The target is a bacterial DUF2513 domain-containing protein.

Target sequence: MQSNIEKFDFYSAKVLAILLDNFPIKKDIYILKDIIKDSDATKEDVKFVYETIIALRDFDFISFNEEVKTLGFECFFGVRLTLKSLEILKSIPKTLQNNKTLGDKLRDSIKLADEEAIKQSISLAFSLANKFF

Starting binder sequence: SVERLSEENKRKYANFLFERIRQIIRETAGDEKKKREAEERIEEFLGYAEIAAGKNQELLEEAERLREKAKQ

Predicted starting complex, target first:
Amino acid sequence: MQSNIEKFDFYSAKVLAILLDNFPIKKDIYILKDIIKDSDATKEDVKFVYETIIALRDFDFISFNEEVKTLGFECFFGVRLTLKSLEILKSIPKTLQNNKTLGDKLRDSIKLADEEAIKQSISLAFSLANKFF
Amino acid sequence: SVERLSEENKRKYANFLFERIRQIIRETAGDEKKKREAEERIEEFLGYAEIAAGKNQELLEEAERLREKAKQ
Repeated sequence: MQSNIEKFDFYSAKVLAILLDNFPIKKDIYILKDIIKDSDATKEDVKFVYETIIALRDFDFISFNEEVKTLGFECFFGVRLTLKSLEILKSIPKTLQNNKTLGDKLRDSIKLADEEAIKQSISLAFSLANKFF
Repeated sequence: SVERLSEENKRKYANFLFERIRQIIRETAGDEKKKREAEERIEEFLGYAEIAAGKNQELLEEAERLREKAKQ
């Protein structure tokens, strides 16, 4: 069973990775098309992802121009990483012991579906973000 | 809300919904039982797309084209 925090970490990682791949070009995010991609997704699953994206905006990891908050059809227009999140994702953390950026590690962990690597990478990103306050 | 979106983003949102409808039409092709089961969902998507379209004739015409195609 996946906890709410583990789900939050997973979806946060997916969103940040998508935006890093497209940076600096703004991207529209349709939750059902771009994030979940599961025909069996419930409206509650979509709402969890919606709240995750709102939290990322509130934590100053992303910005967006407009949103649609229609239950089950939520989407965001003009989404981009903030300078804060970009600098964090471009960093090469010493603890990871290689030449890959944190962003590269995050994307690799998602491609491999490696839940522990995702958790470690996103936790490090949030920890580094905390130092900006 | 959809009505407050910029005209550009209303068009994008409508086109997103149109593509979801096209996918449903493809998935139910040749299966009358599945078509009946999908009717309510298609109409829900069309409703949101028409709200986004407002008075945009190009988008309204596409919505009508898809409504007719779904009945085939």

All structures and binding effects here are computed predictions rather than measurements.

## Variant 1: N9Y, F45I

The starting binder is our first reference. Its N9, in helix 1, hydrogen-bonds to target E66 and rests against target F77, while its F45, in helix 2, contacts target F73. What N9Y with F45I does to predicted binding is reduce it sharply. The variant has no reliable placement on the target. Losing the hydrogen bond may matter, but either mutation could be responsible.

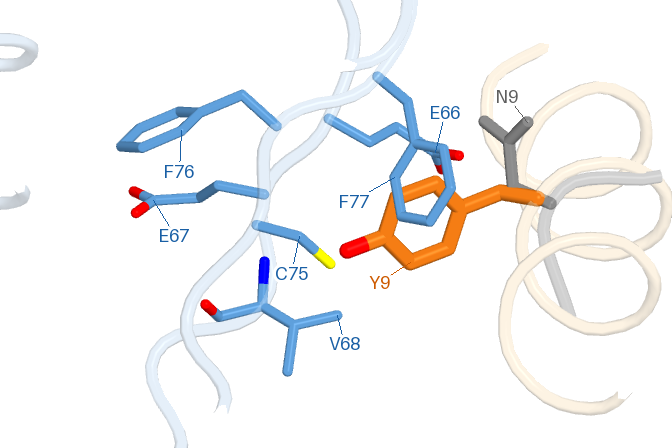
N9Y overlaid on the reference pose near target E66 and F77, with the old side chain gray, the new one orange and target residues blue. Here and below, any dashes link polar atoms that lie close in one sampled model; the discussion ignores those that don't recur across predictions.

## Variant 2: N9Y, Y13F, I51L

Here N9Y comes with mutations at binder Y13, which lies against target V68, C75 and F77, and binder I51, which has no steady partner. The three make for a much worse predicted binder. The docking is uncertain, so I cannot say which contacts survive.

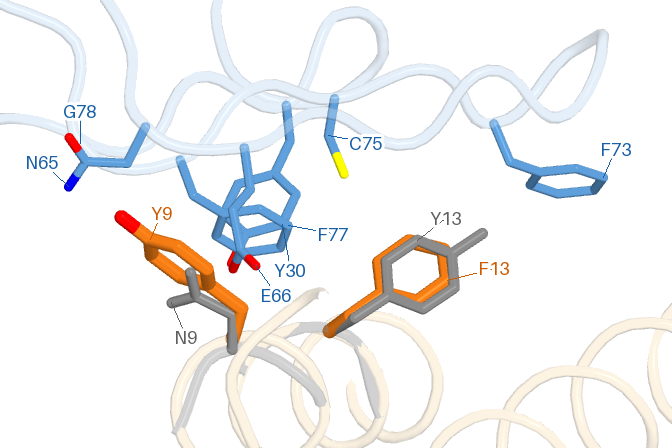
Y13F and N9Y overlaid on the reference pose, near target E66, C75 and F77.

## Variant 3: N9Y, Y13F

This variant leaves binder I51 alone and mutates just the two residues beside target F77. The prediction for the pair: binding is far down. Again no dependable pose emerges. The loss does not require I51L, though the added bulk at binder position 9 and the missing hydroxyl at 13 remain confounded.

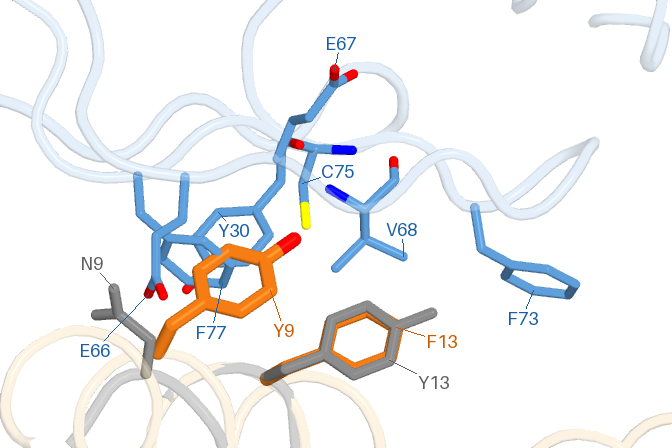
Y13F and N9Y superimposed on the reference pose, with target E66, V68 and F77.

## Variant 4: R4S, N9V

Binder R4, in the N-terminal loop, only grazes target E66, the hydrogen-bond partner of binder N9. The computed effect of R4S with N9V is a large drop in binding. No bound arrangement is convincing. Valine's side chain cannot hydrogen-bond, and its branching suits a helix poorly, so I suspect N9V.

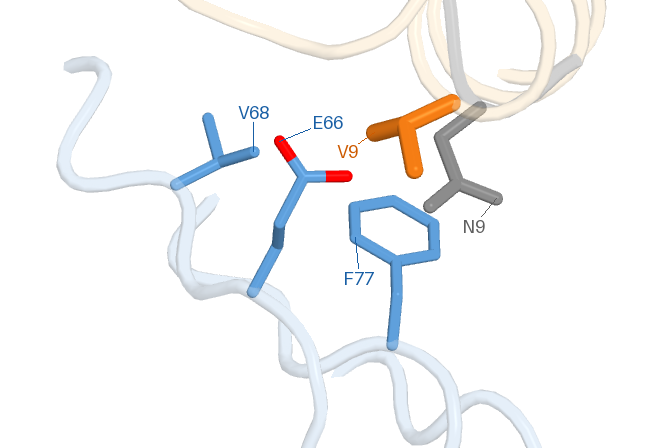
N9V beside target E66, V68 and F77.

## Variant 5: K12L, Y48F

Binder K12 forms a salt bridge with target D28 and leans on target F77; binder Y48 covers target T70 and F73. K12L with Y48F gives a far weaker binder in the prediction. The pose is unresolved. Leucine cannot replace lysine's charge, a plausible cause, although the tyrosine hydroxyl disappears at the same time.

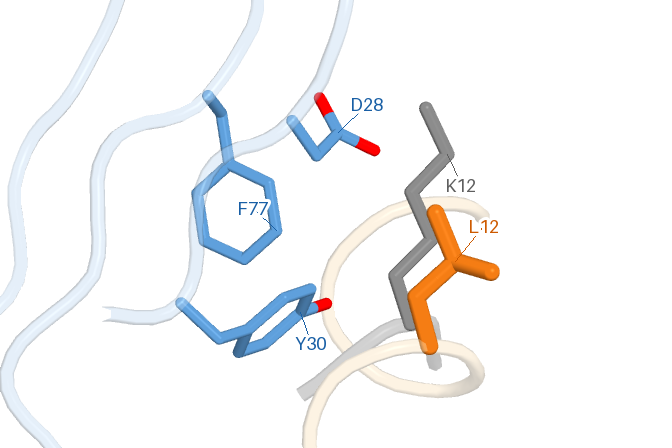
K12L with target D28, Y30 and F77.

## Variant 6: V2I, R20V

Binder V2 sits against target V68, and binder R20, in helix 1, just brushes target L32. The call for V2I with R20V: predicted binding is up, and this becomes the reference.

Binder I2 only skims target V68 and T70. Binder V20 and F16 now reach target F73, while binder E44 loses touch with it. More hydrophobic surroundings for that ring may explain the gain, but neither mutation is tested alone.

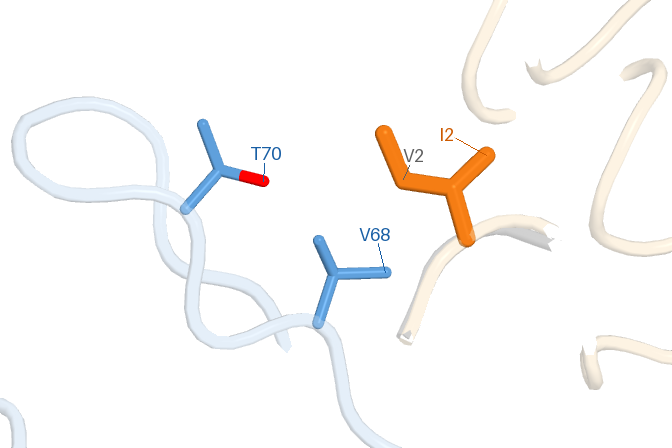
V2I beside target V68 and T70.

## Variant 7: F16Y, V20R

Binder F16 touches target Y30 and F73, and binder V20 also meets that F73 ring. F16Y adds a hydroxyl, and V20R restores the arginine. What they do to modelled binding is improve it, and both carry forward.

Binder Y16 lies against target Y30 and K33, binder R20 settles on target L32, and binder E44 regains target F73. Helix 1 may benefit from engaging a broader patch, with arginine's long aliphatic stem suiting the leucine.

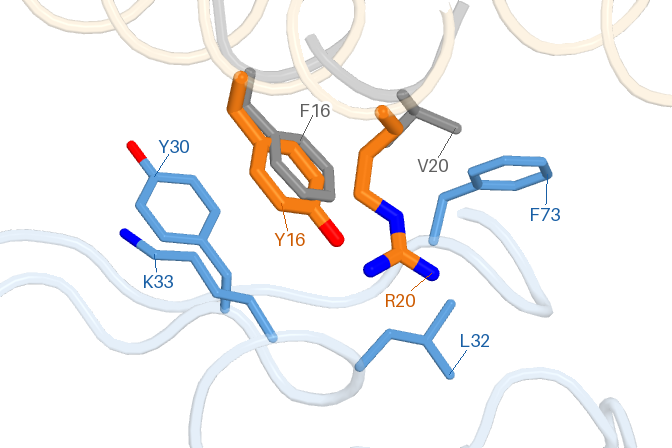
F16Y and V20R among target Y30, L32, K33 and F73.

## Variant 8: L5P, L17A

In the loop, binder L5 nestles against target E66, V68 and F77; in helix 1, binder L17 contacts target F73. L5P with L17A makes for a much poorer predicted binder. There is no trustworthy pose. Both mutations remove hydrophobic bulk, and proline also constrains the backbone, possibly disturbing the neighboring hydrogen bond from binder S6 to target E66.

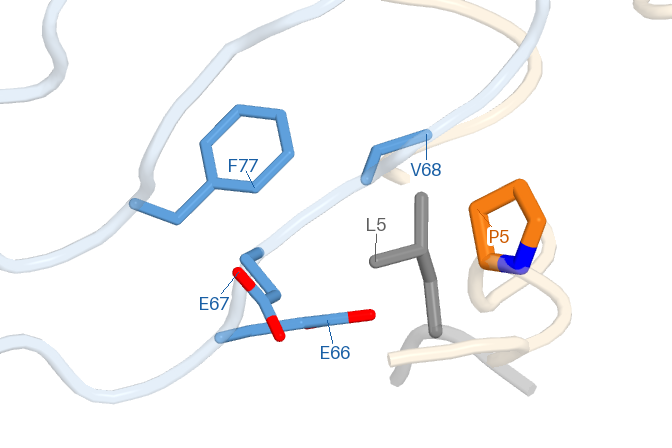
L5P near target E66, V68 and F77.

## Variant 9: N9Y, Q57K

Binder N9 contacts target E66 and F77, whereas binder Q57, in helix 3, has no persistent target contact. For N9Y with Q57K, computed binding is steeply down.

Binder Y9 still touches target E66 and F77, but now packs against and hydrogen-bonds to target N65. The pose shifts, and target E66 loses its hydrogen bonds to binder position 9 and the S6 backbone. My reading is that the ring is too large to fit without displacing the binder.

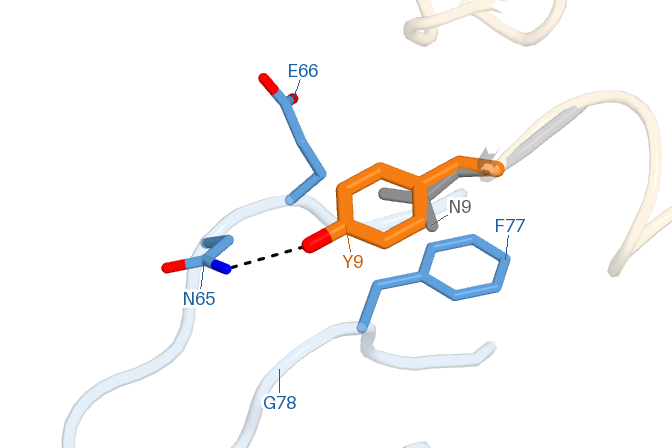
N9Y with target N65, E66 and F77.

## Variant 10: N9Q, K12S

N9Q lengthens the amide side chain that bonds to target E66, and K12S removes the charge paired with target D28. Together they are predicted to reduce binding greatly. The complex is poorly defined. Glutamine may overshoot where asparagine fits, but the missing salt bridge could equally account for the result.

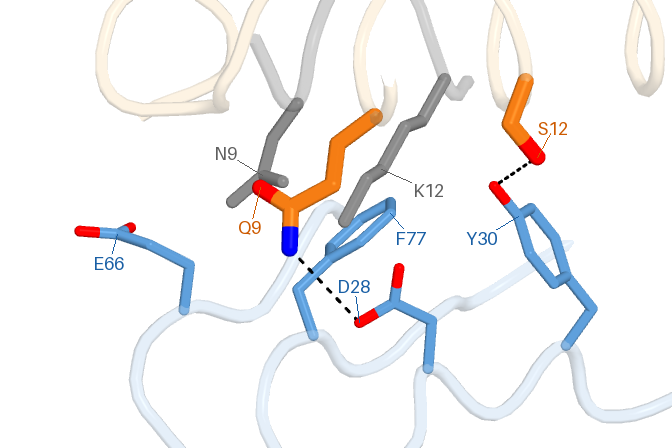
N9Q and K12S near target D28, E66 and F77.

## Variant 11: N9Y, F45I

The first pair of mutations returns on the current reference, altering the binder side chains that meet target E66, F77 and F73. It makes for a far worse binder in the calculation, with no credible docking. The changes now present at binder positions 2 and 16 evidently do not compensate.

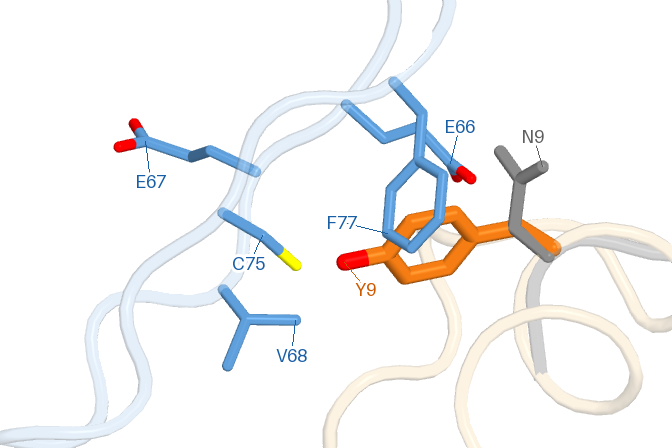
N9Y laid onto the reference pose beside target E66, V68 and F77.

## Variant 12: N9Y, A49I, A52V

Besides replacing the asparagine bonded to target E66, this variant enlarges two alanines in binder helix 2, neither in steady contact with the target. The call: predicted binding is down heavily. The placement is again unreliable. N9Y is the recurring suspect, although the larger side chains could also strain the binder's own packing.

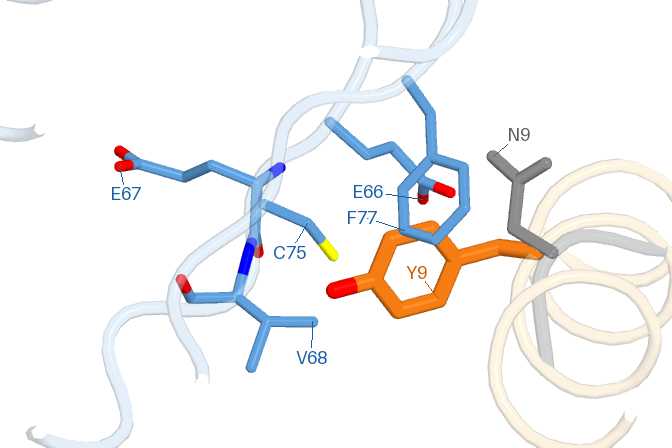
N9Y superimposed on the reference pose, with target E66, C75 and F77.

## Variant 13: Y13L, R41Y, A52I

In the reference, binder Y13 contacts target V68, C75 and F77 and hydrogen-bonds to the backbone of target F73. Binder R41 grazes target L32, and binder A52 has no regular partner. What Y13L, R41Y and A52I do to expected binding is reduce it.

Binder L13 touches target V68 and F73, while binder Y41 and I52 make no lasting contact. Target F73 gains binder I2 and Y16 but loses binder E44, and binder R20 bonds to the backbone of target G72. These adjustments apparently cannot replace tyrosine's broad ring and hydrogen bond, though the other mutations may contribute.

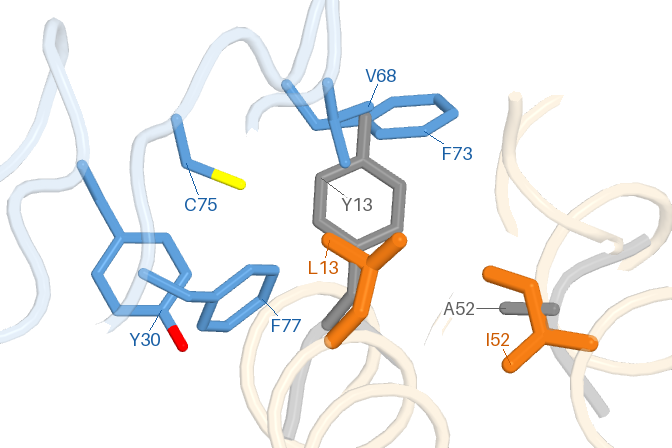
Y13L and A52I, shown with target V68, F73, C75 and F77.

## Variant 14: R20M, R41P

Binder R20 rests on target L32, which binder R41 scarcely reaches. R20M with R41P makes for an essentially unchanged predicted binder, so the reference stays.

Binder M20 keeps the contact with target L32, suggesting that a long nonpolar stem suffices there. Binder P41 has no stable target contact, and binder E44 leaves target F73. Proline usually disrupts a helix, and the contacts do not explain why it is tolerated.

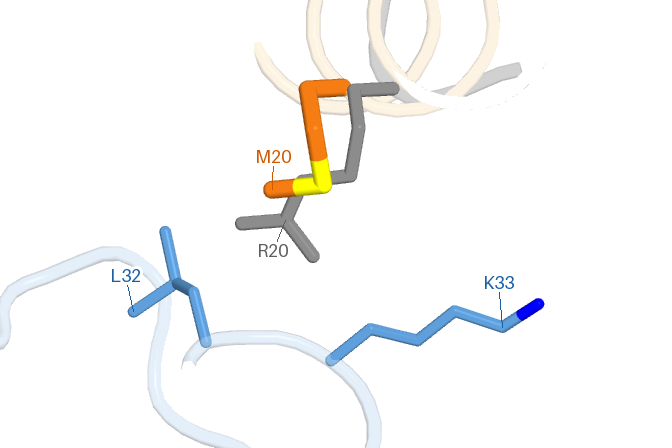
R20M beside target L32 and K33.

## Variant 15: I2T, K12Q, Y16Q

Binder I2 lightly touches target V68 and T70, binder K12 engages target D28 and F77, and binder Y16 meets target Y30 and K33. With I2T, K12Q and Y16Q, modelled binding is far down. No clear binding mode remains. Giving up both a salt bridge and an aromatic face probably costs more than the loop mutation does.

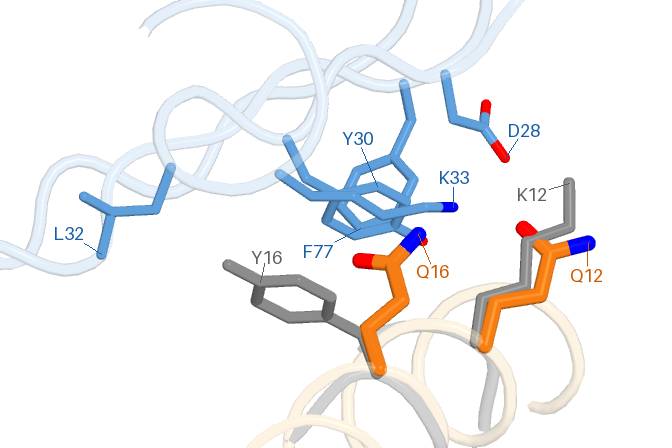
Y16Q and K12Q overlaid on the reference pose near target D28, Y30, K33 and F77.

## Variant 16: R4M, L5F, R20E

Binder R4 brushes target E66, binder L5 fits against target E66, V68 and F77, and binder R20 lies on target L32. R4M, L5F and R20E together cut predicted binding severely. Without a settled pose I can only guess: phenylalanine may crowd the leucine's site, and glutamate offers target L32 less nonpolar surface.

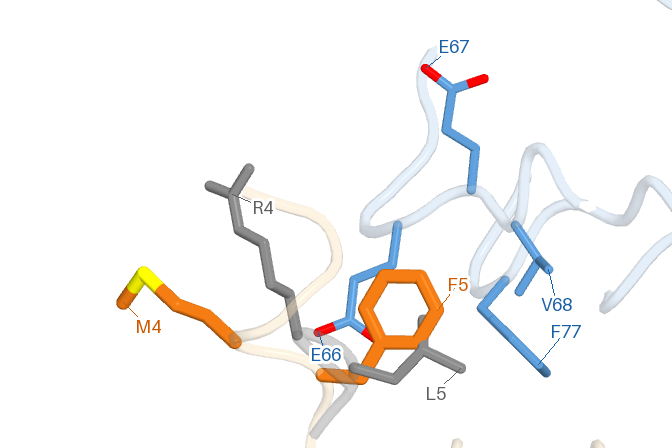
L5F and R4M near target E66, V68 and F77.

## Variant 17: Y16F, E19D, F45A

Binder Y16 contacts target Y30 and K33, binder E19 has no steady partner, and binder F45 meets target F73. Y16F, E19D and F45A make for a much better predicted binder, which becomes the reference.

Binder F16 now spans target Y30, L32, K33 and F73, and binder A45 still touches target F73. Target T70 gains packing from binder I2 and a hydrogen bond from binder Y13. Meanwhile, binder Y13 leaves target F77, binder E44 leaves target F73, and binder R41 approaches the similarly charged target K43.

The small alanine may let the helices close around the target loop bearing F73. F16 was also present in weaker predicted designs, so it is unlikely to be the whole explanation, but no mutation here is isolated.

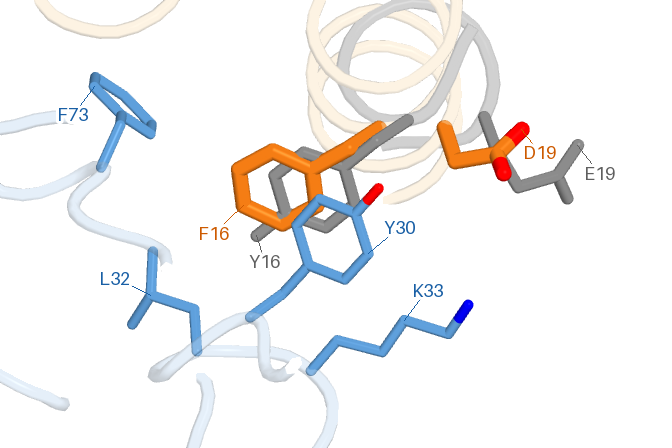
Y16F and E19D with target Y30, L32, K33 and F73.

## Variant 18: E44W, Y48W

Binder E44 forms a salt bridge with target K43. Binder Y48 lies against target T70 and F73 and hydrogen-bonds to the backbone of target L71. The call for tryptophan at both positions: predicted binding is down.

Binder W44 reaches target F73 but forfeits the salt bridge, and binder W48 retains only target T70. Binder R41 withdraws from target K43, easing the like-charge contact, but loses its packing there and a hydrogen bond to the backbone of target G72. Extra aromatic surface seems a poor trade for these polar interactions.

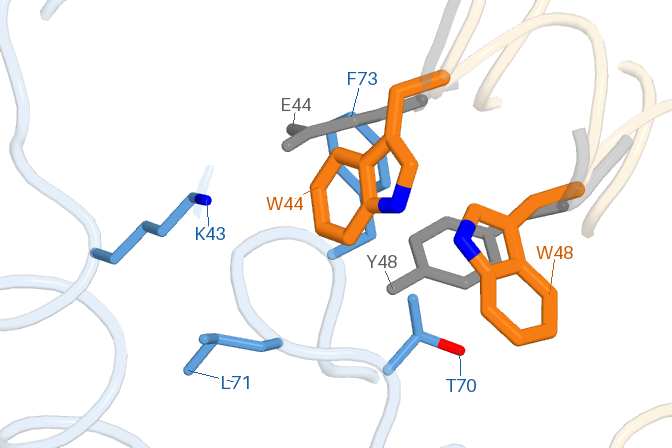
Y48W and E44W among target K43, T70, L71 and F73.

## What the target wants

The best predicted design is variant 17, far ahead of the start and differing from it by V2I, E19D and F45A.

Final binder sequence: SIERLSEENKRKYANFLFDRIRQIIRETAGDEKKKREAEERIEEALGYAEIAAGKNQELLEEAERLREKAKQ

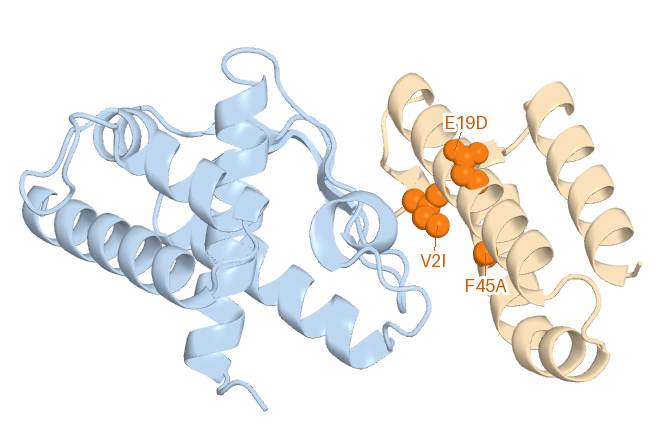
The final complex, with the target pale blue, the binder pale orange and side chains that differ from the start as orange spheres.

Around target E66, V68 and F77, the predictions favor a leucine at binder position 5, an undisturbed S6 backbone and a compact hydrogen-bonding asparagine at 9. Nearby, binder K12 supplies a positive charge for target D28.

Around target F73, they favor hydrophobic packing from binder F16 and L17, with a small alanine at 45. Tyrosines at binder positions 13 and 48 both pack and hydrogen-bond to that target loop. At the edges, binder I2 meets target T70, an acidic residue at binder 44 pairs with target K43, and arginine or methionine at binder 20 covers target L32.

The predictions argue against replacing binder N9 or K12, or putting proline or phenylalanine at 5, leucine at 13 or tryptophans at 44 and 48. Every variant combines mutations, so these preferences are inferences, with the most consistent support for keeping N9 and K12.